Target, an anti-sigma factor antagonist from an unclassified Amycolatopsis (possibly one domain of the protein): MESTDPPDASLRLSREQLGTTWVVHATGEVDVSTAPQLRHEALPDGPVPALLVLEFTGVTFLDSAGLTVLVQLNEWCREHEAAFKVVTRSRAVLRTLQITALDRILTIVATLDDALPTGRQA

Starting nanobody, numbered sequentially rather than by an antibody scheme: QVQLVESGGGLVQAEGSLRLSCLVSGDTSNTLFMGWYRQAPGKQREFVARITIFGFKTYADSVRGRFTISKDNSKKTLYLQMGSLQPEDTAVYYCRLDNFQAYWGQGTQVTVSS

Computed backbone of the complex, before any changes:
């Protein structure tokens, strides 16, 4: 039997490099079963980027395991003098960040364009 | 599932102190925060204090500086240390745990006499 729903009802990740900015695109749910994958894919293997962006527009659910990964990535970026930003407009994700008070320490923006450096074209 | 049992309430004179305890049992995985709420006769239940899984504490303005929330994970107990108590603090105090659903204890009565 062939599945026609490969978009993974769990979590799909991809990375994109835009100059010195690393963007990790996520779609689906970040929970105890998928949070290790997010951590693995988001931590750079090579040079430290100037900015790490988690593009979470497609993230529909974020539990405590996912929140912990966000804290870990934020701390890693601070330790390595990289900026860290999360892109989301999801009311569910924003409420979870607010309820746990992570919105007080994370940089959250509405769109990928808002996260990116403003001087890129000149 | 999750059960919460409050204790430590009682009658105390104004300016006195009490420490409330909330014993937590059951599956506490995925907890977002725990907190204390209170309800005085004829009033709506109101927020008192909250501590998130990351240790951030938030207090209602009416209790800030007088109350301290804390937890002891080894004892599975949430605490509310209440100082400088006033008659308007009289209420039933409820423990809450939130894991995308709210769980409530039975409440413990605190009565502050003038």
């Amino acid at each position: 039997m062939e599945s026609t729903d490969p978009p993974d009802a769990s979590l799909r990740l991809s990375r994109e490099q835009l100059g010195t900015t690393w963007v990790v695109h996520a779609t689906g749910e970040v929970d105890v079963s998928t949070a290790p994958q997010l951590r693995h894919e988001a931590l750079p293997d090579g040079p430290v980027p100037a900015l790490l962006v988690l593009e979470f527009t497609g993230v529909t659910f974020l539990d405590s395991a996912g929140l912990t990964v966000l804290v870990q990535l934020n701390e890693w970026c601070r330790e390595h003098e990289a900026a860290f930003k999360v892109v989301t407009r999801s009311r569910a994700v924003l409420r979870t960040l607010q309820i746990t008070a992570l919105d007080r320490i994370l940089t959250i923006v509405a769109t990928l364009d808002d996260a990116l450096p403003t001087g890129r074209q000149a | 599932q999750v059960q919460l049992v409050e204790s430590g309430g009682g009658l105390v004179q104004a300016e006195g102190s009490l420490r409330l305890s909330c014993l937590v049992s059951g599956d506490t995985s995925n907890t977002l925060f725990m907190g204390w709420y209170r309800q005085a006769p004829g009033k709506q239940r109101e927020f008192v204090a909250r501590i998130t899984i990351f240790g951030f504490k938030t207090y209602a303005d009416s209790v800030r500086g007088r109350f301290t929330i804390s937890k002891d994970n080894s004892k599975k107990t949430l605490y509310l240390q209440m100082g400088s108590l006033q008659p308007e603090d009289t209420a039933v105090y409820y423990c809450r745990l939130d894991n995308f659903q709210a769980y409530w204890g039975q409440g413990t009565q605190v009565t502050v006499s003038s």

The site is mostly helical. It offers a largely nonpolar patch (Leu67, Thr68, Val71, Ile99, Thr100, Ala101, Leu102 and Ile105), with Phe61, Asp63, Ser64 and Thr96 nearby and a positive charge at Arg104. The starting nanobody reaches it with all three CDR loops. Every structure and outcome here is computed by a model, and none is measured in an experiment.

Each step is compared with the parent sequence, the best design up to that point, and only replacements that improve on it are carried forward.

What does I53M + T58D do to the starting design?

Prediction: Affinity is expected to increase greatly, and this becomes the parent sequence. In CDR2, Ile53 only grazes the target's Ser64, whereas the longer, flexible Met53 lies against both Ser64 and Thr100. Binder Thr58 hydrogen-bonds to the target's Arg104, and Asp58 turns that into a salt bridge. Better packing and charge pairing could each contribute.

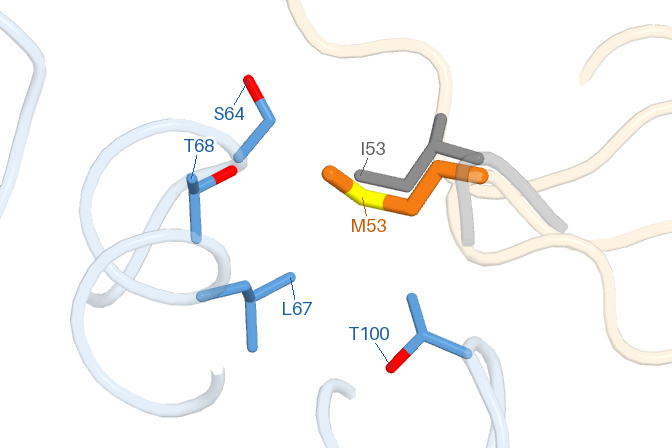
I53M beside target Ser64, Leu67, Thr68 and Thr100, with the old side chain gray, the new one orange and the target's residues blue. Here and below, any dashes link polar atoms that lie close in one sampled model; the text counts only contacts that most of the models share.

How does F33A + F56I + F100Y fare?

Prediction: It is a better predicted binder and becomes the parent sequence. In CDR3, binder Tyr100 keeps the phenylalanine's contact with target Phe61 and Asp63, leaves Thr96, and adds hydrogen bonds to the backbone of Leu62 and Ser64. Binder Ile56 covers target Ala101 and Ile105 as Phe56 did. Binder Ala33 gives up most of the contact with target Ile99, and binder Asn30 loses its bond to the Ser64 backbone. The tyrosine's hydroxyl may outweigh these losses, but its effect is not isolated.

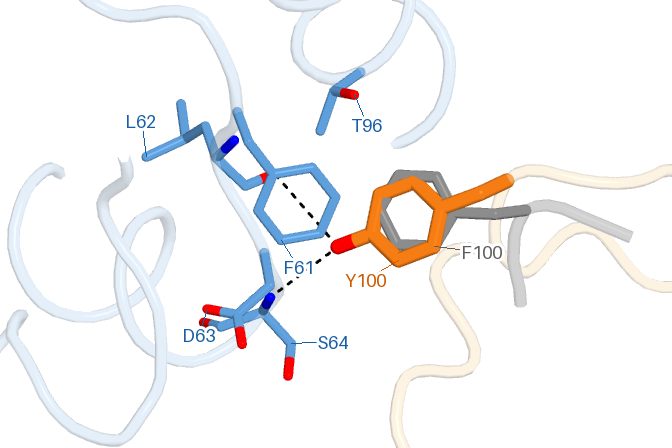
F100Y with target Phe61, Leu62, Asp63, Ser64 and Thr96.

What happens with N30W + I56H?

Prediction: The variant underperforms badly in silico. In CDR1, Asn30 hydrogen-bonds to the target's Ser64, which the bulky Trp30 merely brushes. Binder His56 keeps target Ala101 and finds a hydrogen bond to Arg104, but lets go of Ile105. The new bond apparently cannot repay the losses.

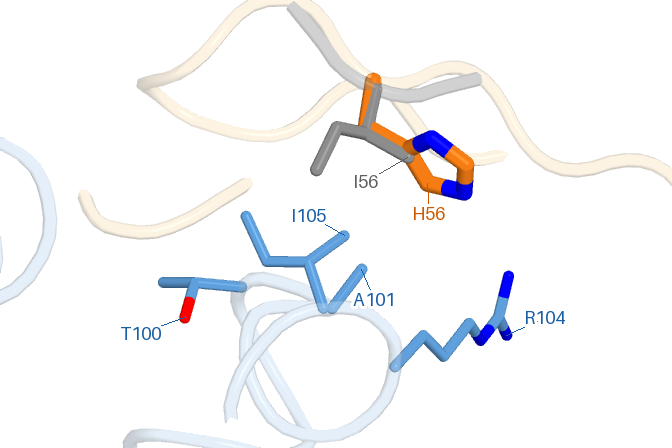
I56H with target Thr100, Ala101, Arg104 and Ile105.

And if the replacements are N30S + F54H + D58W?

Prediction: By the model, this is far less likely to bind, and it finds no reliable placement on the target. We can therefore reason only from the parent, where binder Phe54 sits among target Leu67, Thr68, Val71, Thr100 and Leu102. Polar histidine probably suits that patch poorly. Binder Trp58 also cannot form the salt bridge to target Arg104, and Ser30 shortens the side chain that bonds to Ser64.

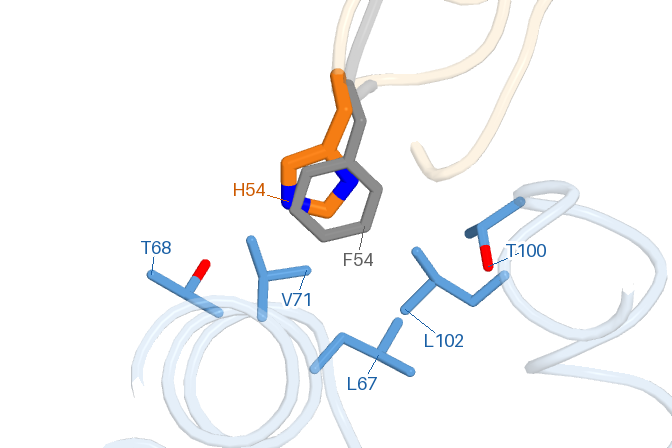
F54H laid onto the parent's pose, with target Leu67, Thr68, Val71, Thr100 and Leu102.

What should we expect from D58T + R96G?

Prediction: Modelled affinity decreases sharply. Binder position 58 falls back from a salt bridge to a hydrogen bond with target Arg104. Binder Gly96 removes a positive charge close to target Arg95, but makes no lasting contact, and binder Tyr100 slips off Asp63. The lost charge pair may be responsible, or glycine may loosen CDR3.

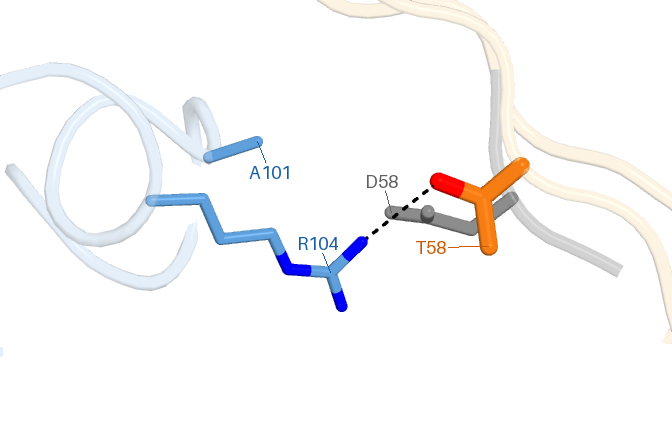
D58T with target Ala101 and Arg104.

Where does G55N + N99S take us?

Prediction: It outperforms the parent sequence in silico and takes its place. Neither binder position touches the target steadily, before or after. Elsewhere, the backbone of binder Ser29 gains a hydrogen bond to target Ser64, and Asn30 regains Asp63 and the Ser64 backbone, while binder Tyr100 leaves Asp63. The effect seems indirect, perhaps a change in how the loops settle.

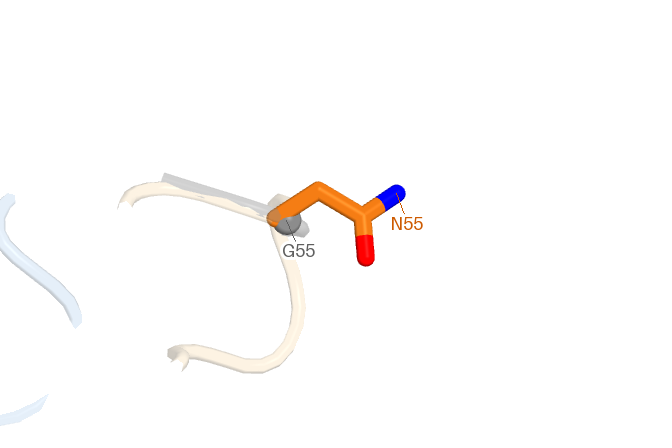
G55N, with no target residue near enough to be drawn.

What is the effect of L32H + Y100L?

Prediction: This is a much poorer predicted binder. Binder Leu32 nestles against target Ser64, Ile99 and Thr100, while His32 keeps only Thr100, and the bond from binder Ser29 disappears. Binder Leu100 touches target Phe61, just as Tyr100 now does. The visible damage is in CDR1, suggesting that a polar ring is a poor substitute for leucine.

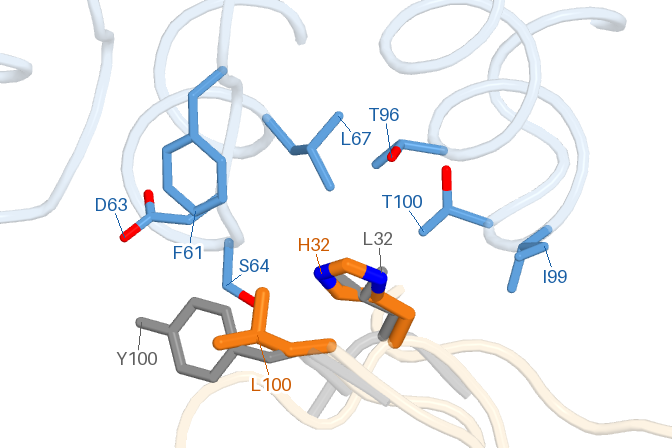
L32H and Y100L with target Phe61, Asp63, Ser64, Ile99 and Thr100.

How does L32I + I56V compare?

Prediction: Computed affinity decreases. Binder Ile32 keeps leucine's partners and adds target Leu67, but the shorter Val56 no longer reaches target Ile105. Binder Ser29 also loses its bond to Ser64, and Phe54 loses target Thr68. Shape and reach appear to matter even among similar hydrophobic side chains.

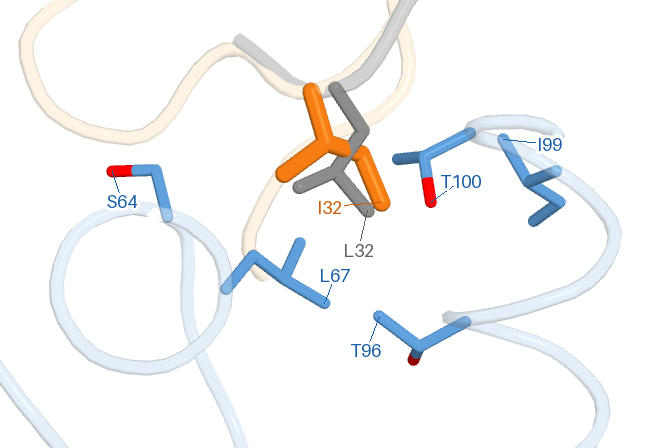
L32I with target Ser64, Leu67, Thr96, Ile99 and Thr100.

What comes of L32N + T52M + Y100I?

Prediction: The model finds it much less likely to bind and settles on no trustworthy pose. In the parent, binder Thr52 rests on target Thr100 and hydrogen-bonds to its backbone, which methionine has no hydroxyl to do. Binder Asn32 puts an amide where leucine packed, and Ile100 removes the ring beside target Phe61. Any of these could contribute.

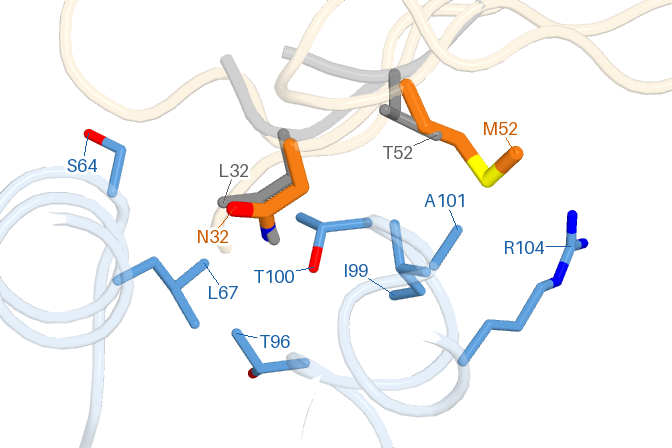
L32N and T52M laid onto the parent's pose, with target Ser64, Ile99, Thr100 and Ala101.

What does the model make of N30H + L32F?

Prediction: It underperforms by a wide margin in silico. Binder Phe32 spreads onto target Asp63, Leu67 and Thr96, though it leaves Ile99. Binder His30 only skims Asp63 and Ser64, without asparagine's hydrogen bonds. The bond from binder Ser29 goes too, as does the contact of binder Asp98 with target Ile99. Broader packing does not seem to replace the polar network around Ser64.

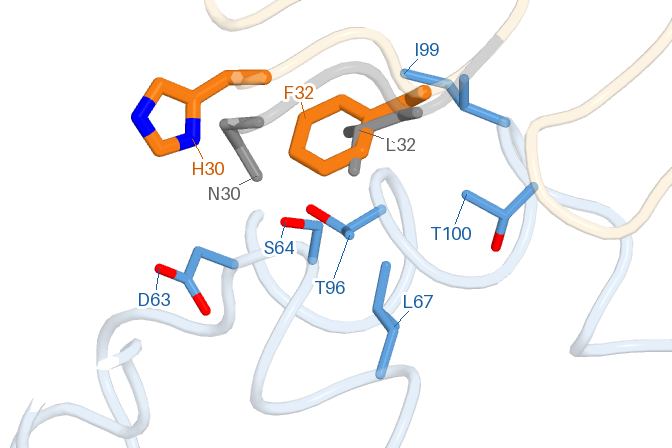
L32F and N30H with target Asp63, Ser64, Leu67, Thr96 and Thr100.

Suppose we try L32F + I56L + Y100L instead?

Prediction: It is a poorer predicted binder. Binder Phe32 makes the same broad contacts, Leu100 stays on target Phe61, and Leu56 holds target Ala101 but misses Ile105. The decrease is smaller than in the previous step, which fits a benefit from keeping Asn30, although the other replacements differ too.

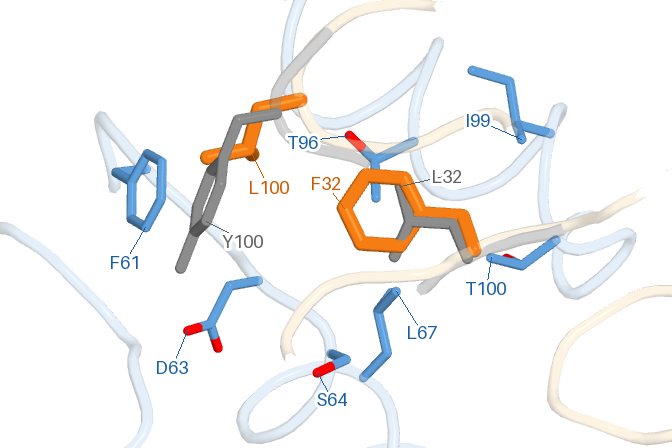
L32F and Y100L with target Phe61, Asp63, Ser64, Leu67 and Thr100.

Which way does M53T + Y100V go?

Prediction: Expected affinity decreases. Binder Thr53 loses target Ser64 and hardly reaches Thr100, and binder Val100 drops away from Phe61. Both side chains are probably too short, and a new contact between binder Leu32 and target Thr96 does not make up for them.

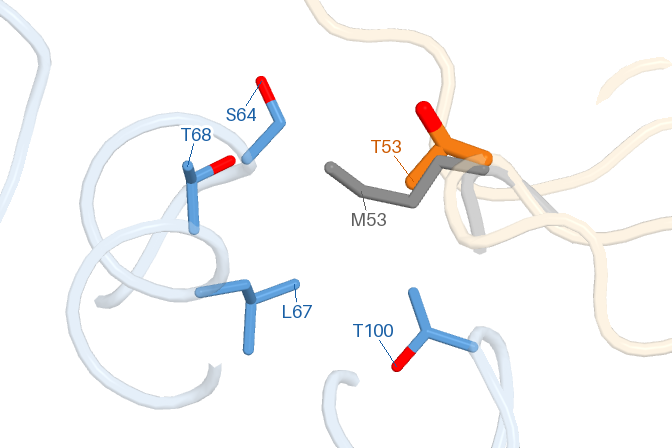
M53T with target Ser64, Leu67, Thr68 and Thr100.

What about N30Y + I56M?

Prediction: The design is far less likely to bind, by the model. Binder Met56 preserves the contacts with target Ala101 and Ile105. Binder Tyr30, however, has no steady partner, so asparagine's hold on target Asp63 and Ser64 is gone, along with the bond from Ser29. Suspicion again falls on a ring at position 30.

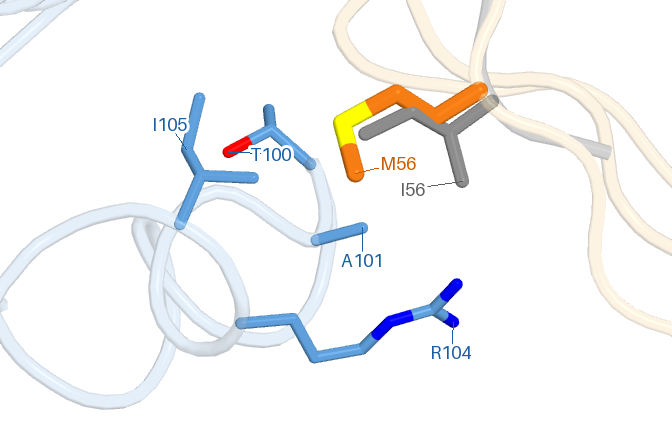
I56M with target Thr100, Ala101, Arg104 and Ile105.

How does the nanobody respond to L32A + A33G?

Prediction: It underperforms severely in silico, with no dependable pose. Alanine removes most of the binder side chain that lay against target Ser64, Ile99 and Thr100, while Gly33 replaces an alanine that scarcely met Ile99. An unfilled space and a floppier CDR1 are both plausible causes.

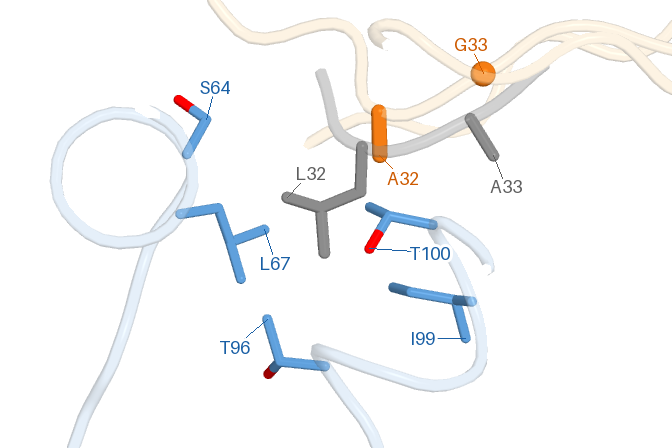
L32A and A33G laid onto the parent's pose, with target Ser64, Ile99 and Thr100.

What follows from R50Y + R96D?

Prediction: Modelled affinity decreases steeply. Binder Arg50 sits near the like-charged target Arg104, and Tyr50 trades that for a hydrogen bond. Binder position 96 has no stable target contact in either form, and Tyr100 gains a bond to the backbone of target Leu62. Yet binder Ser29 and Leu32 lose target Ser64, and Asn30 loses Asp63. One or both arginines may help hold the loops in place, although the contacts do not show how.

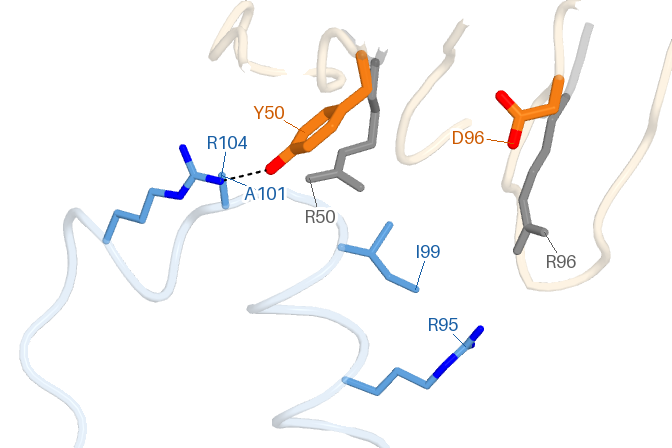
R50Y and R96D with target Arg95, Ile99, Ala101 and Arg104.

What does S29M + M53F change?

Prediction: The result is a far poorer predicted binder. Binder Met29 keeps the hydrogen bond to target Ser64, which comes from its backbone. Binder Phe53 keeps Ser64 but loses target Thr100. A rigid ring may fit less well than methionine, though so small a contact change does not fully explain the drop.

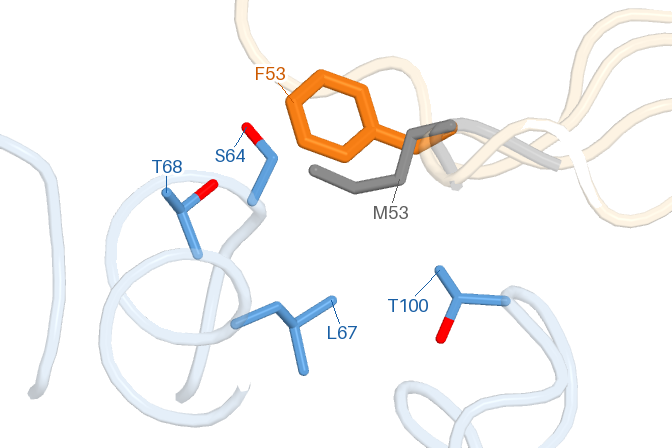
M53F with target Ser64, Leu67, Thr68 and Thr100.

How does D58T + D98F turn out?

Prediction: It is less likely to bind, by the model. Binder Phe98 leans on target Ile99 as Asp98 did, while Thr58 again reduces the Arg104 salt bridge to a hydrogen bond. Binder Ser29 loses target Ser64, and Asn30 loses Asp63. Both steps that restore Thr58 fall behind, consistent with a preference for negative charge here.

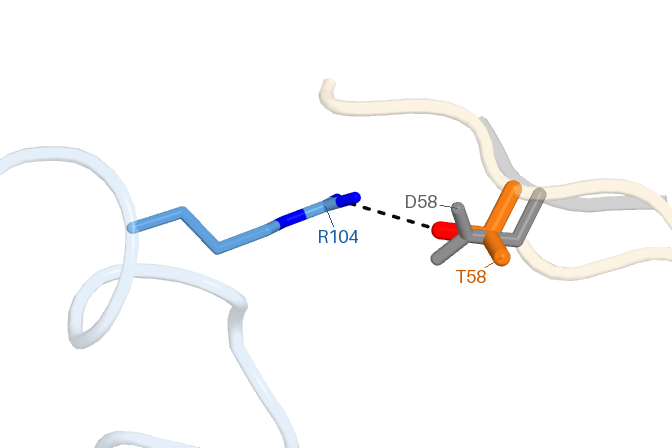
D58T with target Arg104.

And what of F54L + D98E?

Prediction: Computed affinity decreases greatly. Binder Leu54 retains target Val71 and Leu102 but gives up Leu67, Thr68 and Thr100, while Glu98 stays on Ile99. Binder Leu32 picks up target Thr96, but Ser29 loses its bond and Asn30 loses Asp63 and the Ser64 backbone. Leucine is probably too small to span the patch that phenylalanine covers.

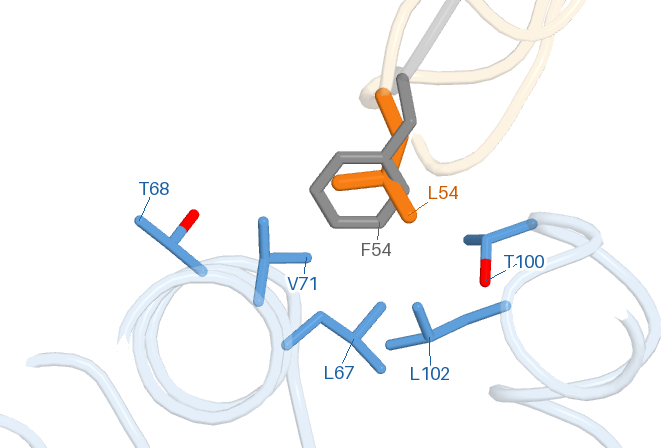
F54L with target Leu67, Thr68, Val71, Thr100 and Leu102.

The best design overall carries F33A + I53M + G55N + F56I + T58D + N99S + F100Y. It is a far better predicted binder than the start, and its interface is modelled with confidence.

Final sequence: QVQLVESGGGLVQAEGSLRLSCLVSGDTSNTLAMGWYRQAPGKQREFVARITMFNIKDYADSVRGRFTISKDNSKKTLYLQMGSLQPEDTAVYYCRLDSYQAYWGQGTQVTVSS

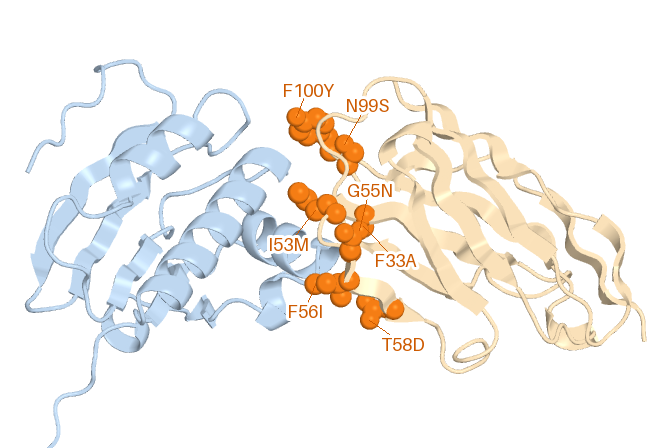
The whole final complex, with the target pale blue, the binder pale orange and side chains that differ from the start as orange spheres.

So what does this target want? Every step combines replacements, so the preference at any single position remains an inference. In the binder's CDR2, the predictions favor a broad hydrophobic ring, Phe54, on the target patch around Leu67, Val71 and Leu102. Beside it, they favor flexible Met53 and hydrogen-bonding Thr52 against target Thr100, a nonpolar side chain such as Ile56 that reaches both Ala101 and Ile105, and negatively charged Asp58 opposite Arg104.

In CDR1, they favor the compact amide of Asn30 at target Asp63 and Ser64, supported by the backbone of Ser29, with Leu32 filling the space beside Ile99 and Thr100. In CDR3, they favor Tyr100 against target Phe61, and they keep Asn55 and Ser99 in the binder's loops despite the absence of steady contact.

The predictions argue against rings at binder position 30, polar, tiny or aromatic residues at 32, smaller or polar residues at 54, shortening 53, 56 or 100, and giving up the charge at 58. They also advise caution in replacing binder Arg50 or Arg96, since designs that remove an apparent charge repulsion fare worse here.